# A Minibinder Against a Legionella Coiled-Coil Protein

A glycine lies in the middle of this binding site, leaving a gap in the side chains of a helix, with a tyrosine and a phenylalanine close by. The target is a coiled-coil protein from Legionella, and the sequence used may represent just one domain of it.

Target sequence: MPFYPDKKTDELFEFLNDMLLHELVALNHSYGPHFEALEDKIERTEQDIRGDQEQLVALQERYDALERQSIAEAEKRKEAFASLPGNGAERYLQLGFFGVFSVADSQQGKVSIEIKKIKERIKNNETQLSDLIEEKKASMDELIIVNSVLALKRKRVETDHLELSSSSSPTLRN

Starting binder, 70 residues: MTIAEFERRYREALEEEDPERARREMERVLREGDRAYGGDPEWRRLRRKMAKLMIYLHPEFKDDPVLRAA

Predicted starting complex, target first:
């Protein structure tokens, strides 16, 4: 978040112009940690997306390998069924549980769930990255206004100081 | 001096009230860090971040040769 999200440009300028010079200096300095936190969050989010994209590729390859294995297991069951003695009913009785179970299908289901989880995590992180970039832009636009007012106040202080140097008058307000 | 110590000096420079003193200290940090860690990827990443933050806070320094080299 920028520090003054509800203030329009003119409102912000007037608000800042009422601040003391040292208060504006402190405000400018506060943007350092603010932008550093934003840059760090953006970098972490980009890294998380890249890591998840790499993991997604690996899971998709594993899913495809399990699908090929499932097809091979199905063909093996079909051949085993055809090679059994007896009629169809007798063959069904001989197969039992192992005639219908597939290890590859079970593992493929688990991998599919992980793929769905990673895709959703990537989508959520892409949304977060977009929000962080917008926050950074809004904060930069705000800081431009802060620096403009700060430059004006510093110029007035410099002018007053030059006039006071000839008369030995006290310094500017705190 | 370690990279962490250079980072601490950078943060102190960002809190300096006088922008010119802040710029001078940042230039010293960047030059000394480059001498000590010029090929280190961690230092290069920190160096780029430090120079960027200084320019965000003080756009008048955007043409500073030490900061632009970062």
């Amino acid at each position: 978040m920028p520090f003054y999200p509800d203030k329009k440009t003119d409102e912000l300028f007037e608000f800042l112009n009422d601040m003391l010079l040292h208060e504006l200096v402190a405000l400018n300095h506060s943007y350092g940690p603010h932008f550093e936190a934003l840059e760090d969050k953006i970098e972490r989010t980009e890294q998380d997306i890249r890591g998840d994209q790499e993991q997604l590729v690996a899971l998709q390859e594993r899913y495809d390998a399990l699908e090929r294995q499932s097809i091979a297991e199905a063909e093996k069951r079909k051949e085993a069924f055809a090679s059994l003695p007896g009629n169809g009913a007798e063959r069904y009785l001989q197969l039992g549980f192992f005639g219908v179970f597939s290890v590859a299908d079970s593992q493929q289901g688990k991998v599919s769930i992980e793929i769905k989880k990673i895709k959703e995590r990537i989508k959520n992180n892409e949304t977060q990255l977009s929000d962080l970039i917008e926050e950074k832009k809004a904060s930069m636009d705000e800081l431009i206004i802060v620096n403009s007012v700060l430059a004006l106040k510093r110029k007035r202080v410099e002018t007053d100081h030059l006039e006071l140097s000839s008369s030995s008058s006290p310094t500017l307000r705190n | 001096m370690t990279i962490a110590e250079f980072e601490r000096r950078y943060r102190e420079a960002l809190e300096e009230e006088d922008p010119e003193r802040a710029r001078r200290e940042m230039e010293r940090v960047l030059r000394e860090g480059d001498r000590a860690y010029g090929g280190d990827p961690e230092w290069r990443r920190l160096r780029r971040k430090m120079a960027k933050l200084m320019i965000y806070l003080h756009p008048e320094f955007k043409d500073d040769p030490v900061l632009r080299a970062a």

The structures and binding effects described here were all computed, and none was measured.

In the starting model, the binder's third helix laid L53, Y56 and L57 across the target's glycine, G32, and its neighbors Y31, F35, E36 and M140. The binder's R11, R45, K49 and K52 formed salt bridges with an acidic stretch made of target E36, E39, D40 and E43. Toward the other end of the site, the backbone of binder E16 hydrogen-bonded to target H29, and binder P19 rested against target R154. Each step edited the best design so far and was compared with it.

## Step 1: A36→E

The edit A36→E, in the binder's second helix, was favored by the calculation and was carried forward. Neither the alanine nor the glutamate kept up any contact with the target, so the interface does not explain the gain. A surface glutamate can stabilize a helix by pairing with nearby basic residues, but such a role here is conjecture.

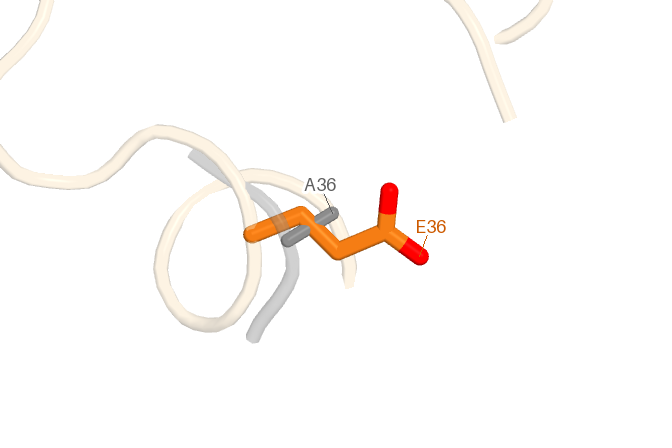
Binder edit A36→E, with the old side chain in gray and the new one in orange; target residues, blue in the close-ups, are too distant to appear here. In every panel, a dashed line is a polar contact in that particular model; the text follows the consensus of the predictions, so the two can differ.

## Step 2: L57→N

With L57→N in the third helix, predicted affinity was far lower, and the leucine stayed. It had packed against target Y31 and G32 while its backbone hydrogen-bonded to target N28 and N147. The variant could not be placed reliably on the target. Asparagine resembles leucine in outline but ends in a polar amide, which is costly to bury without partners. The result suggests that the surface over the glycine calls for a nonpolar group.

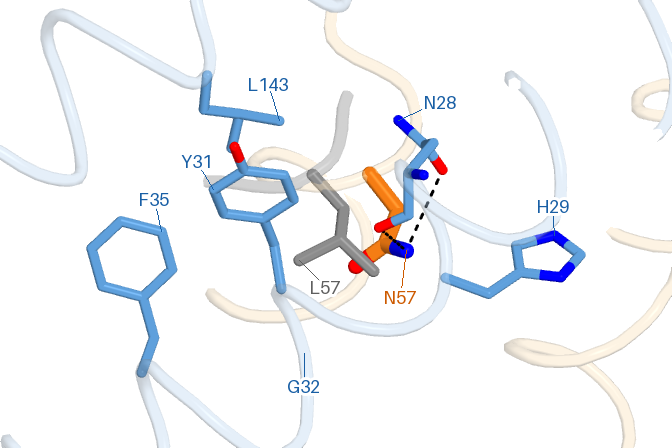
L57→N beside target N28, H29, Y31, G32, F35 and L143.

## Step 3: E17→W and M50→Y

E17→W, in the loop after the first helix, and M50→Y, in the third helix, together gave higher predicted affinity, and both were retained. Binder E17 had offered only a backbone hydrogen bond to target R154. The tryptophan kept that bond and spread its rings over target L21, H22 and V25, a largely nonpolar patch that suits an aromatic group better than a carboxylate.

Binder M50 had made no lasting contact, and Y50 only grazed target E36. Elsewhere, binder R45 stopped packing against target E43. The tryptophan's added contact is the likelier source of the gain, although neither edit was tried alone.

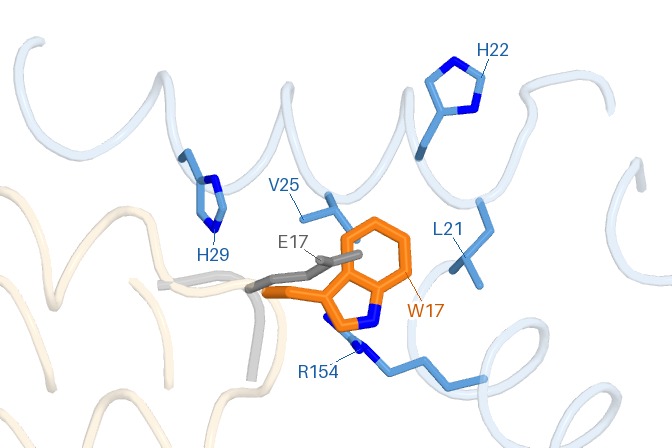
E17→W with target L21, H22, V25, H29 and R154.

## Step 4: W17→G and L57→Q

The calculation strongly disfavored W17→G in the loop combined with L57→Q in the third helix, and the pair was dropped. No dependable model of the complex emerged. Glycine removed the rings that had covered target L21, H22 and V25, while glutamine brought a polar group to the position over target Y31 and G32. Two separate nonpolar contacts were changed at once, so the loss cannot be divided between them.

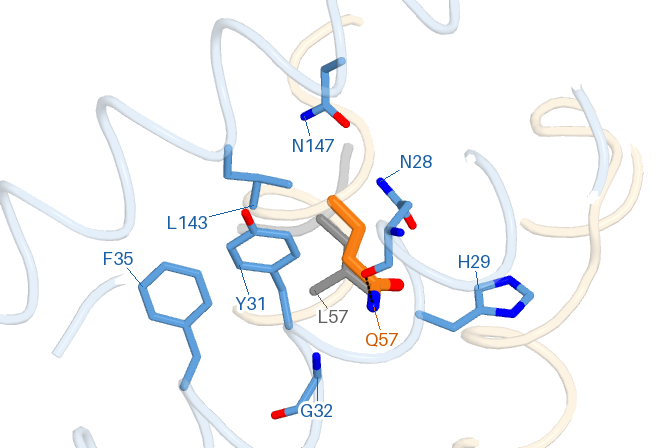
L57→Q among target N28, H29, Y31, G32, F35, L143 and N147.

## Step 5: E16→K and D18→N

Predicted affinity was much lower after the loop edits E16→K and D18→N, so neither was kept. Binder E16 had bonded to target H29 through its backbone, and D18 had brushed target R154. The variant's position on the target was uncertain. The edits removed negative charge from both sides of W17 and added a positive one, which may have suited the neighborhood of R154 poorly. They could also have altered the loop's shape.

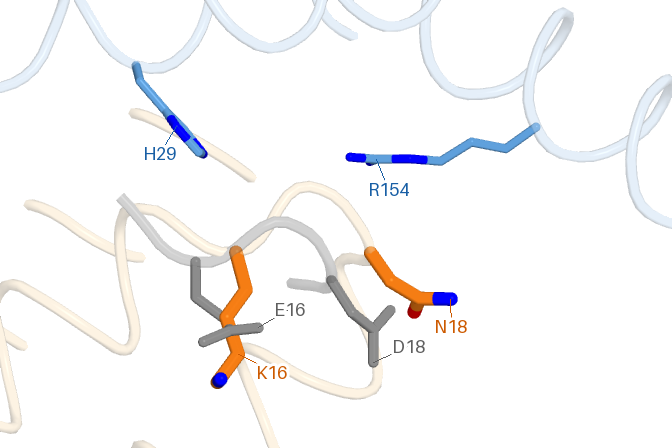
E16→K and D18→N near target H29 and R154.

## Step 6: R45→A

R45→A, in the third helix, was heavily disfavored by the calculation, and the arginine remained. The variant had no well-defined binding mode, yet R45 had no steady target contact in the best design so far, so direct contacts do not account for the loss. It had paired with target E43 in the starting model, and its charge may still have helped draw the binder toward the acidic stretch.

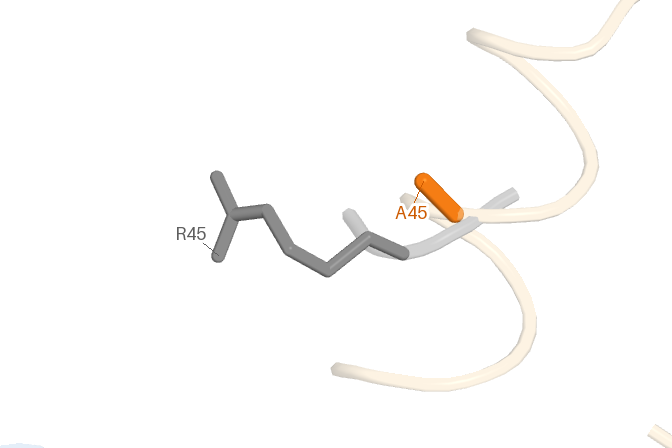
R45→A, with no target residue near enough to be drawn.

## Step 7: E15→D and E16→D

E15→D at the end of the first helix and E16→D in the loop left predicted affinity about the same, and the glutamates were kept. Both original residues had hydrogen-bonded to target H29 through the backbone. Binder D16 preserved its bond, whereas D15 touched the histidine only lightly. Side-chain length seems to matter little at these positions when the negative charge is conserved, as might be expected of contacts made by the main chain.

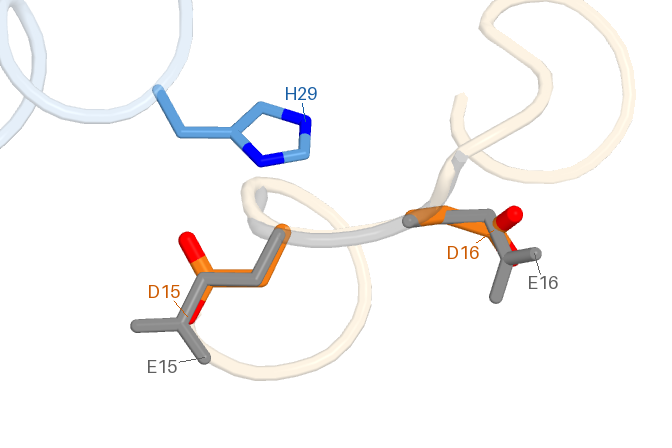
E15→D and E16→D next to target H29.

## Step 8: L14→N

For L14→N, in the first helix, predicted affinity came out far lower, and the edit was discarded. The leucine had barely reached target H29, while N14 made a backbone hydrogen bond to it. Other contacts shifted as well. Binder Y50 packed against target E36, binder K52 came close to the like charge of target K136, and binder L57 lost its backbone bond to target N147.

One reading is that the leucine supported the binder's own fold and so kept the third helix aligned. Whatever the cause, a new hydrogen bond did not make up for the other changes.

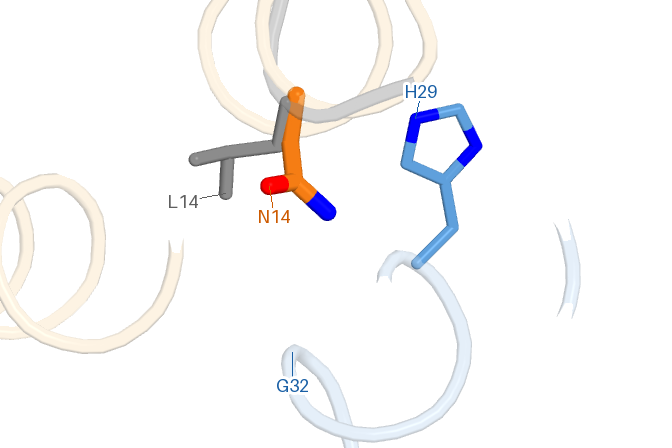
L14→N with target H29 and G32.

## Step 9: Y56→I and L57→Q

Making Y56→I and L57→Q side by side in the third helix was strongly disfavored by the calculation, and both were set aside. The variant did not settle into a trustworthy pose. Binder Y56 had packed on target F35, E39 and M140 and hydrogen-bonded to target E39 and K136. Isoleucine has neither the broad ring nor the hydroxyl for that dual role. Because glutamine again replaced L57, however, this step does not measure the tyrosine's own importance.

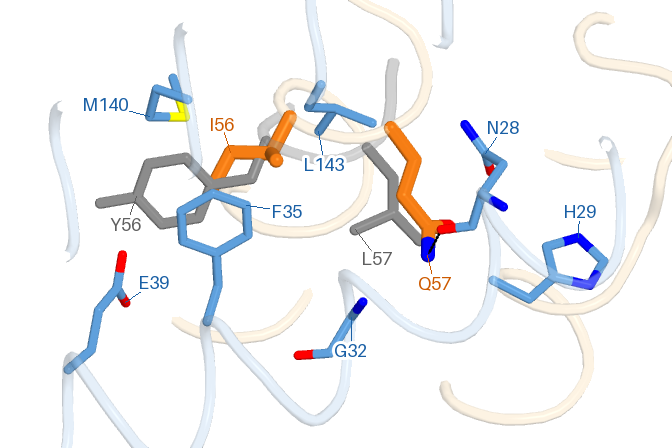
Y56→I and L57→Q facing target N28, H29, G32, F35, E39, M140 and L143.

## Step 10: L57→I

L57→I, in the third helix, led to much lower predicted affinity, and leucine was again retained. The modelling could not locate the variant on the target with any confidence. Isoleucine is as large and as nonpolar as leucine, but it branches next to the backbone. Taken with the asparagine result, this suggests that the fit against target Y31 and G32 depends on shape as well as hydrophobicity.

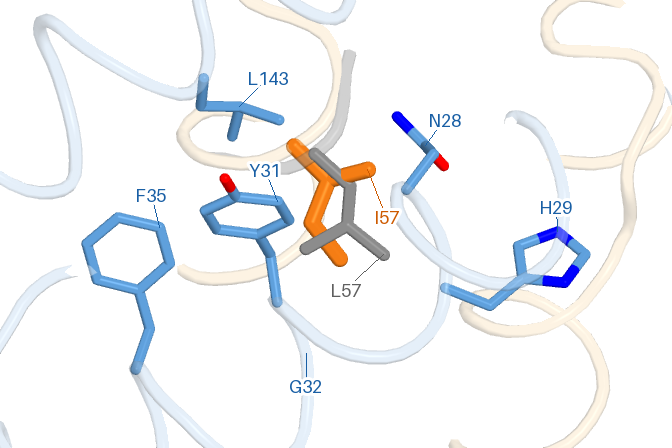
L57→I against target N28, H29, Y31, G32, F35 and L143.

## Step 11: K52→R

The calculation was essentially indifferent to K52→R in the third helix, so the edit was not adopted at this step. The lysine had both packed against target E39 and formed a salt bridge with it, and the arginine kept the salt bridge alone. Either basic group appears able to serve this glutamate.

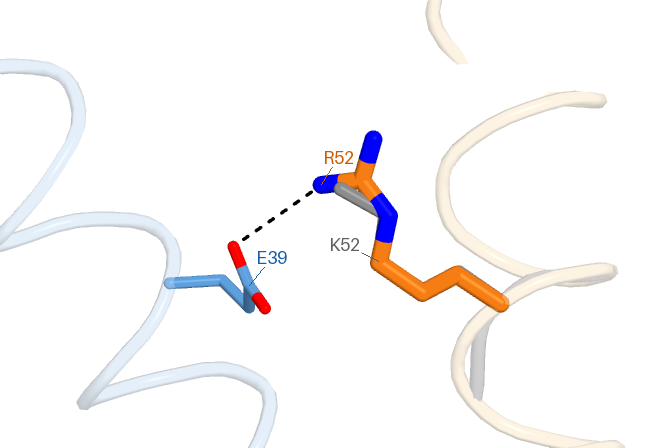
K52→R opposite target E39.

## Step 12: R8→A

R8→A, in the first helix, made no appreciable difference to predicted affinity and was not taken up. Neither residue had a persistent target contact. The contrast with R45→A is useful: the same substitution had very different computed effects, which suggests that the location of a positive charge mattered more than the binder's net charge.

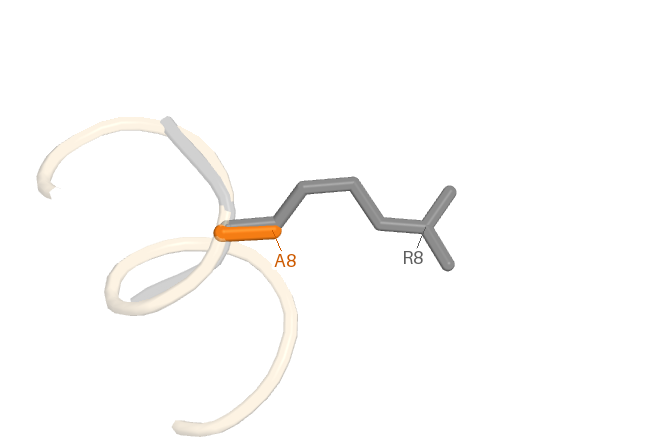
R8→A, too far from the target for any of its residues to be shown.

## Step 13: K52→R and L53→V

K52→R and L53→V, neighbors in the third helix, were strongly favored by the calculation, and this variant became the best design so far. Binder R52 maintained the salt bridge with target E39. Where L53 had packed against target F35 and E36, V53 packed against G32 and F35. Binder R45 also regained its packing on target E43, and binder Y56 added packing on target K136.

Since K52→R alone had been neutral in the same design, the gain points to the valine, possibly in concert with the arginine. A shorter side chain facing the glycine may have let the helices sit closer, which would fit the extra contacts along the third helix.

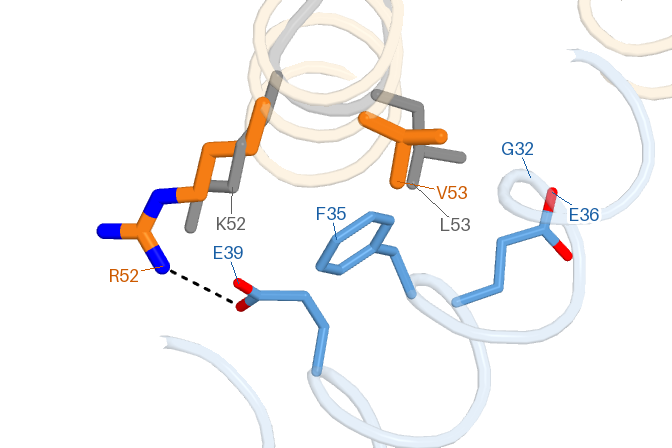
K52→R and L53→V with target G32, F35, E36 and E39.

## Step 14: R11→D

Predicted affinity was far lower with R11→D in the first helix, and the arginine was kept. It had formed a salt bridge with target E36, whereas the aspartate made no stable contact. Binder P19 also lost its packing against target R154. Reversing the charge probably turned attraction to the acidic stretch into repulsion, with effects that reached the far end of the site.

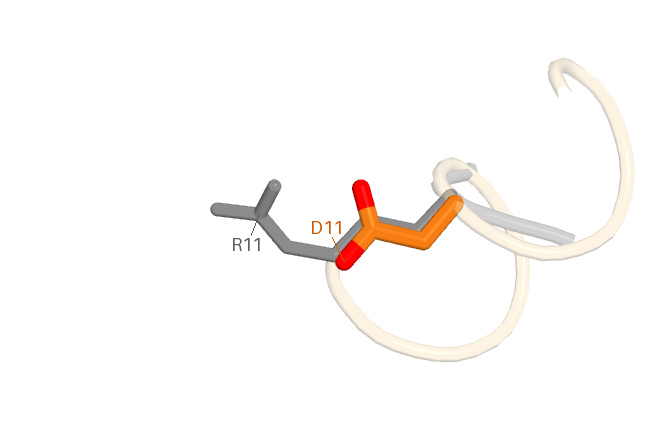
R11→D, with the old binder laid onto the new pose and no target residue close enough to draw.

## Step 15: R11→K and H58→E

R11→K in the first helix, together with H58→E just after the third, was sharply disfavored by the calculation, and neither edit was carried on. No convincing complex was obtained. Lysine preserved the charge that had paired with target E36, but with less reach and fewer hydrogen-bond donors than arginine. Binder H58 had only skimmed target N28, and glutamate there added negative charge beside L57. Either edit, or both, could have been responsible.

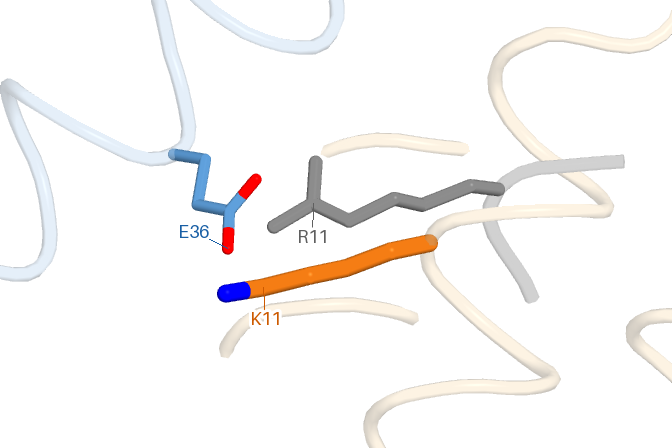
R11→K near target E36.

## Step 16: K49→N and P59→A

K49→N in the third helix and P59→A in the following loop gave much lower predicted affinity, and both were rejected. The variant's placement was unresolved. Binder K49 had packed along target E39 and formed a salt bridge with target D40, a role for which a short, neutral asparagine is ill suited. Binder P59 had made only glancing contact with target N147, though its rigidity may have shaped the loop. The two effects were not separated.

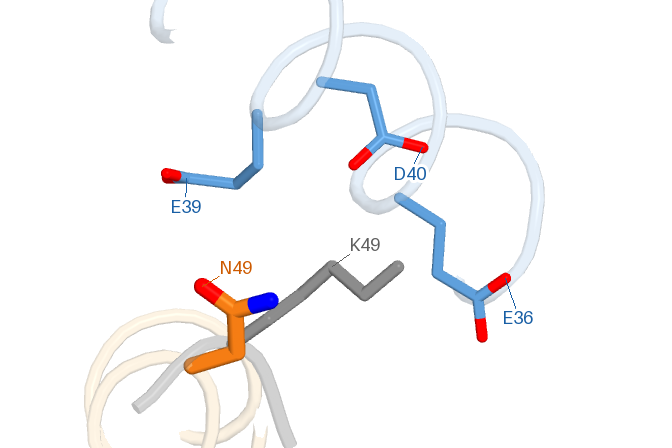
K49→N by target E36, E39 and D40, with the variant laid onto the earlier design's pose.

## The final design

The best design overall came from step 13 and carried E17→W, A36→E, M50→Y, K52→R and L53→V. Its predicted affinity was far higher than that of the starting binder, and its interface was modelled with confidence.

Final sequence: MTIAEFERRYREALEEWDPERARREMERVLREGDREYGGDPEWRRLRRKYARVMIYLHPEFKDDPVLRAA

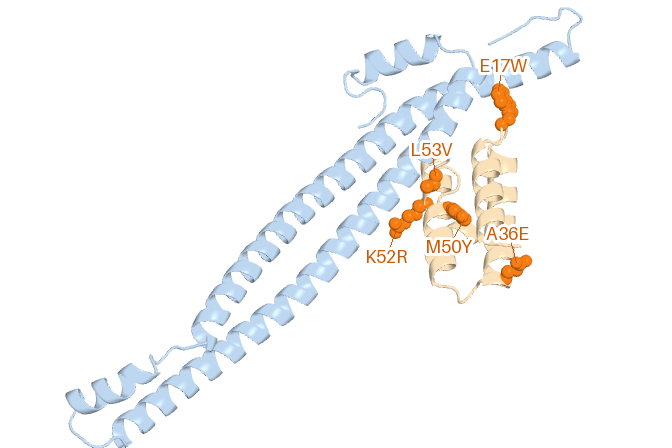
The whole final complex, with the target in pale blue, the binder in pale orange and the side chains that differ from the start as orange spheres.

## What the target wants from a binder

The predictions favor a closely fitted nonpolar center over target Y31, G32 and F35. The binder supplied it with a compact valine at 53 and a leucine at 57, whose backbone also bonded to target N28 and N147. Beside them, binder Y56 combined ring packing on target F35 and M140 with hydrogen bonds to target E39 and K136.

Along the acidic stretch, the predictions favor long, basic side chains on the binder: R11 for target E36, R45 for D40 and E43, K49 for D40, and arginine or lysine at 52 for E39. At the other end, the favored design placed a large aromatic residue, W17, on target L21, H22 and V25, within an acidic loop whose backbone bonded to target H29 and R154.

The computed results argue against a polar or β-branched residue at binder position 57, an acid at 11, the removal of R45 and asparagine in place of L14. Less firmly, since those edits came in pairs, they argue against losing the charge at 49 or making the loop around W17 more positive.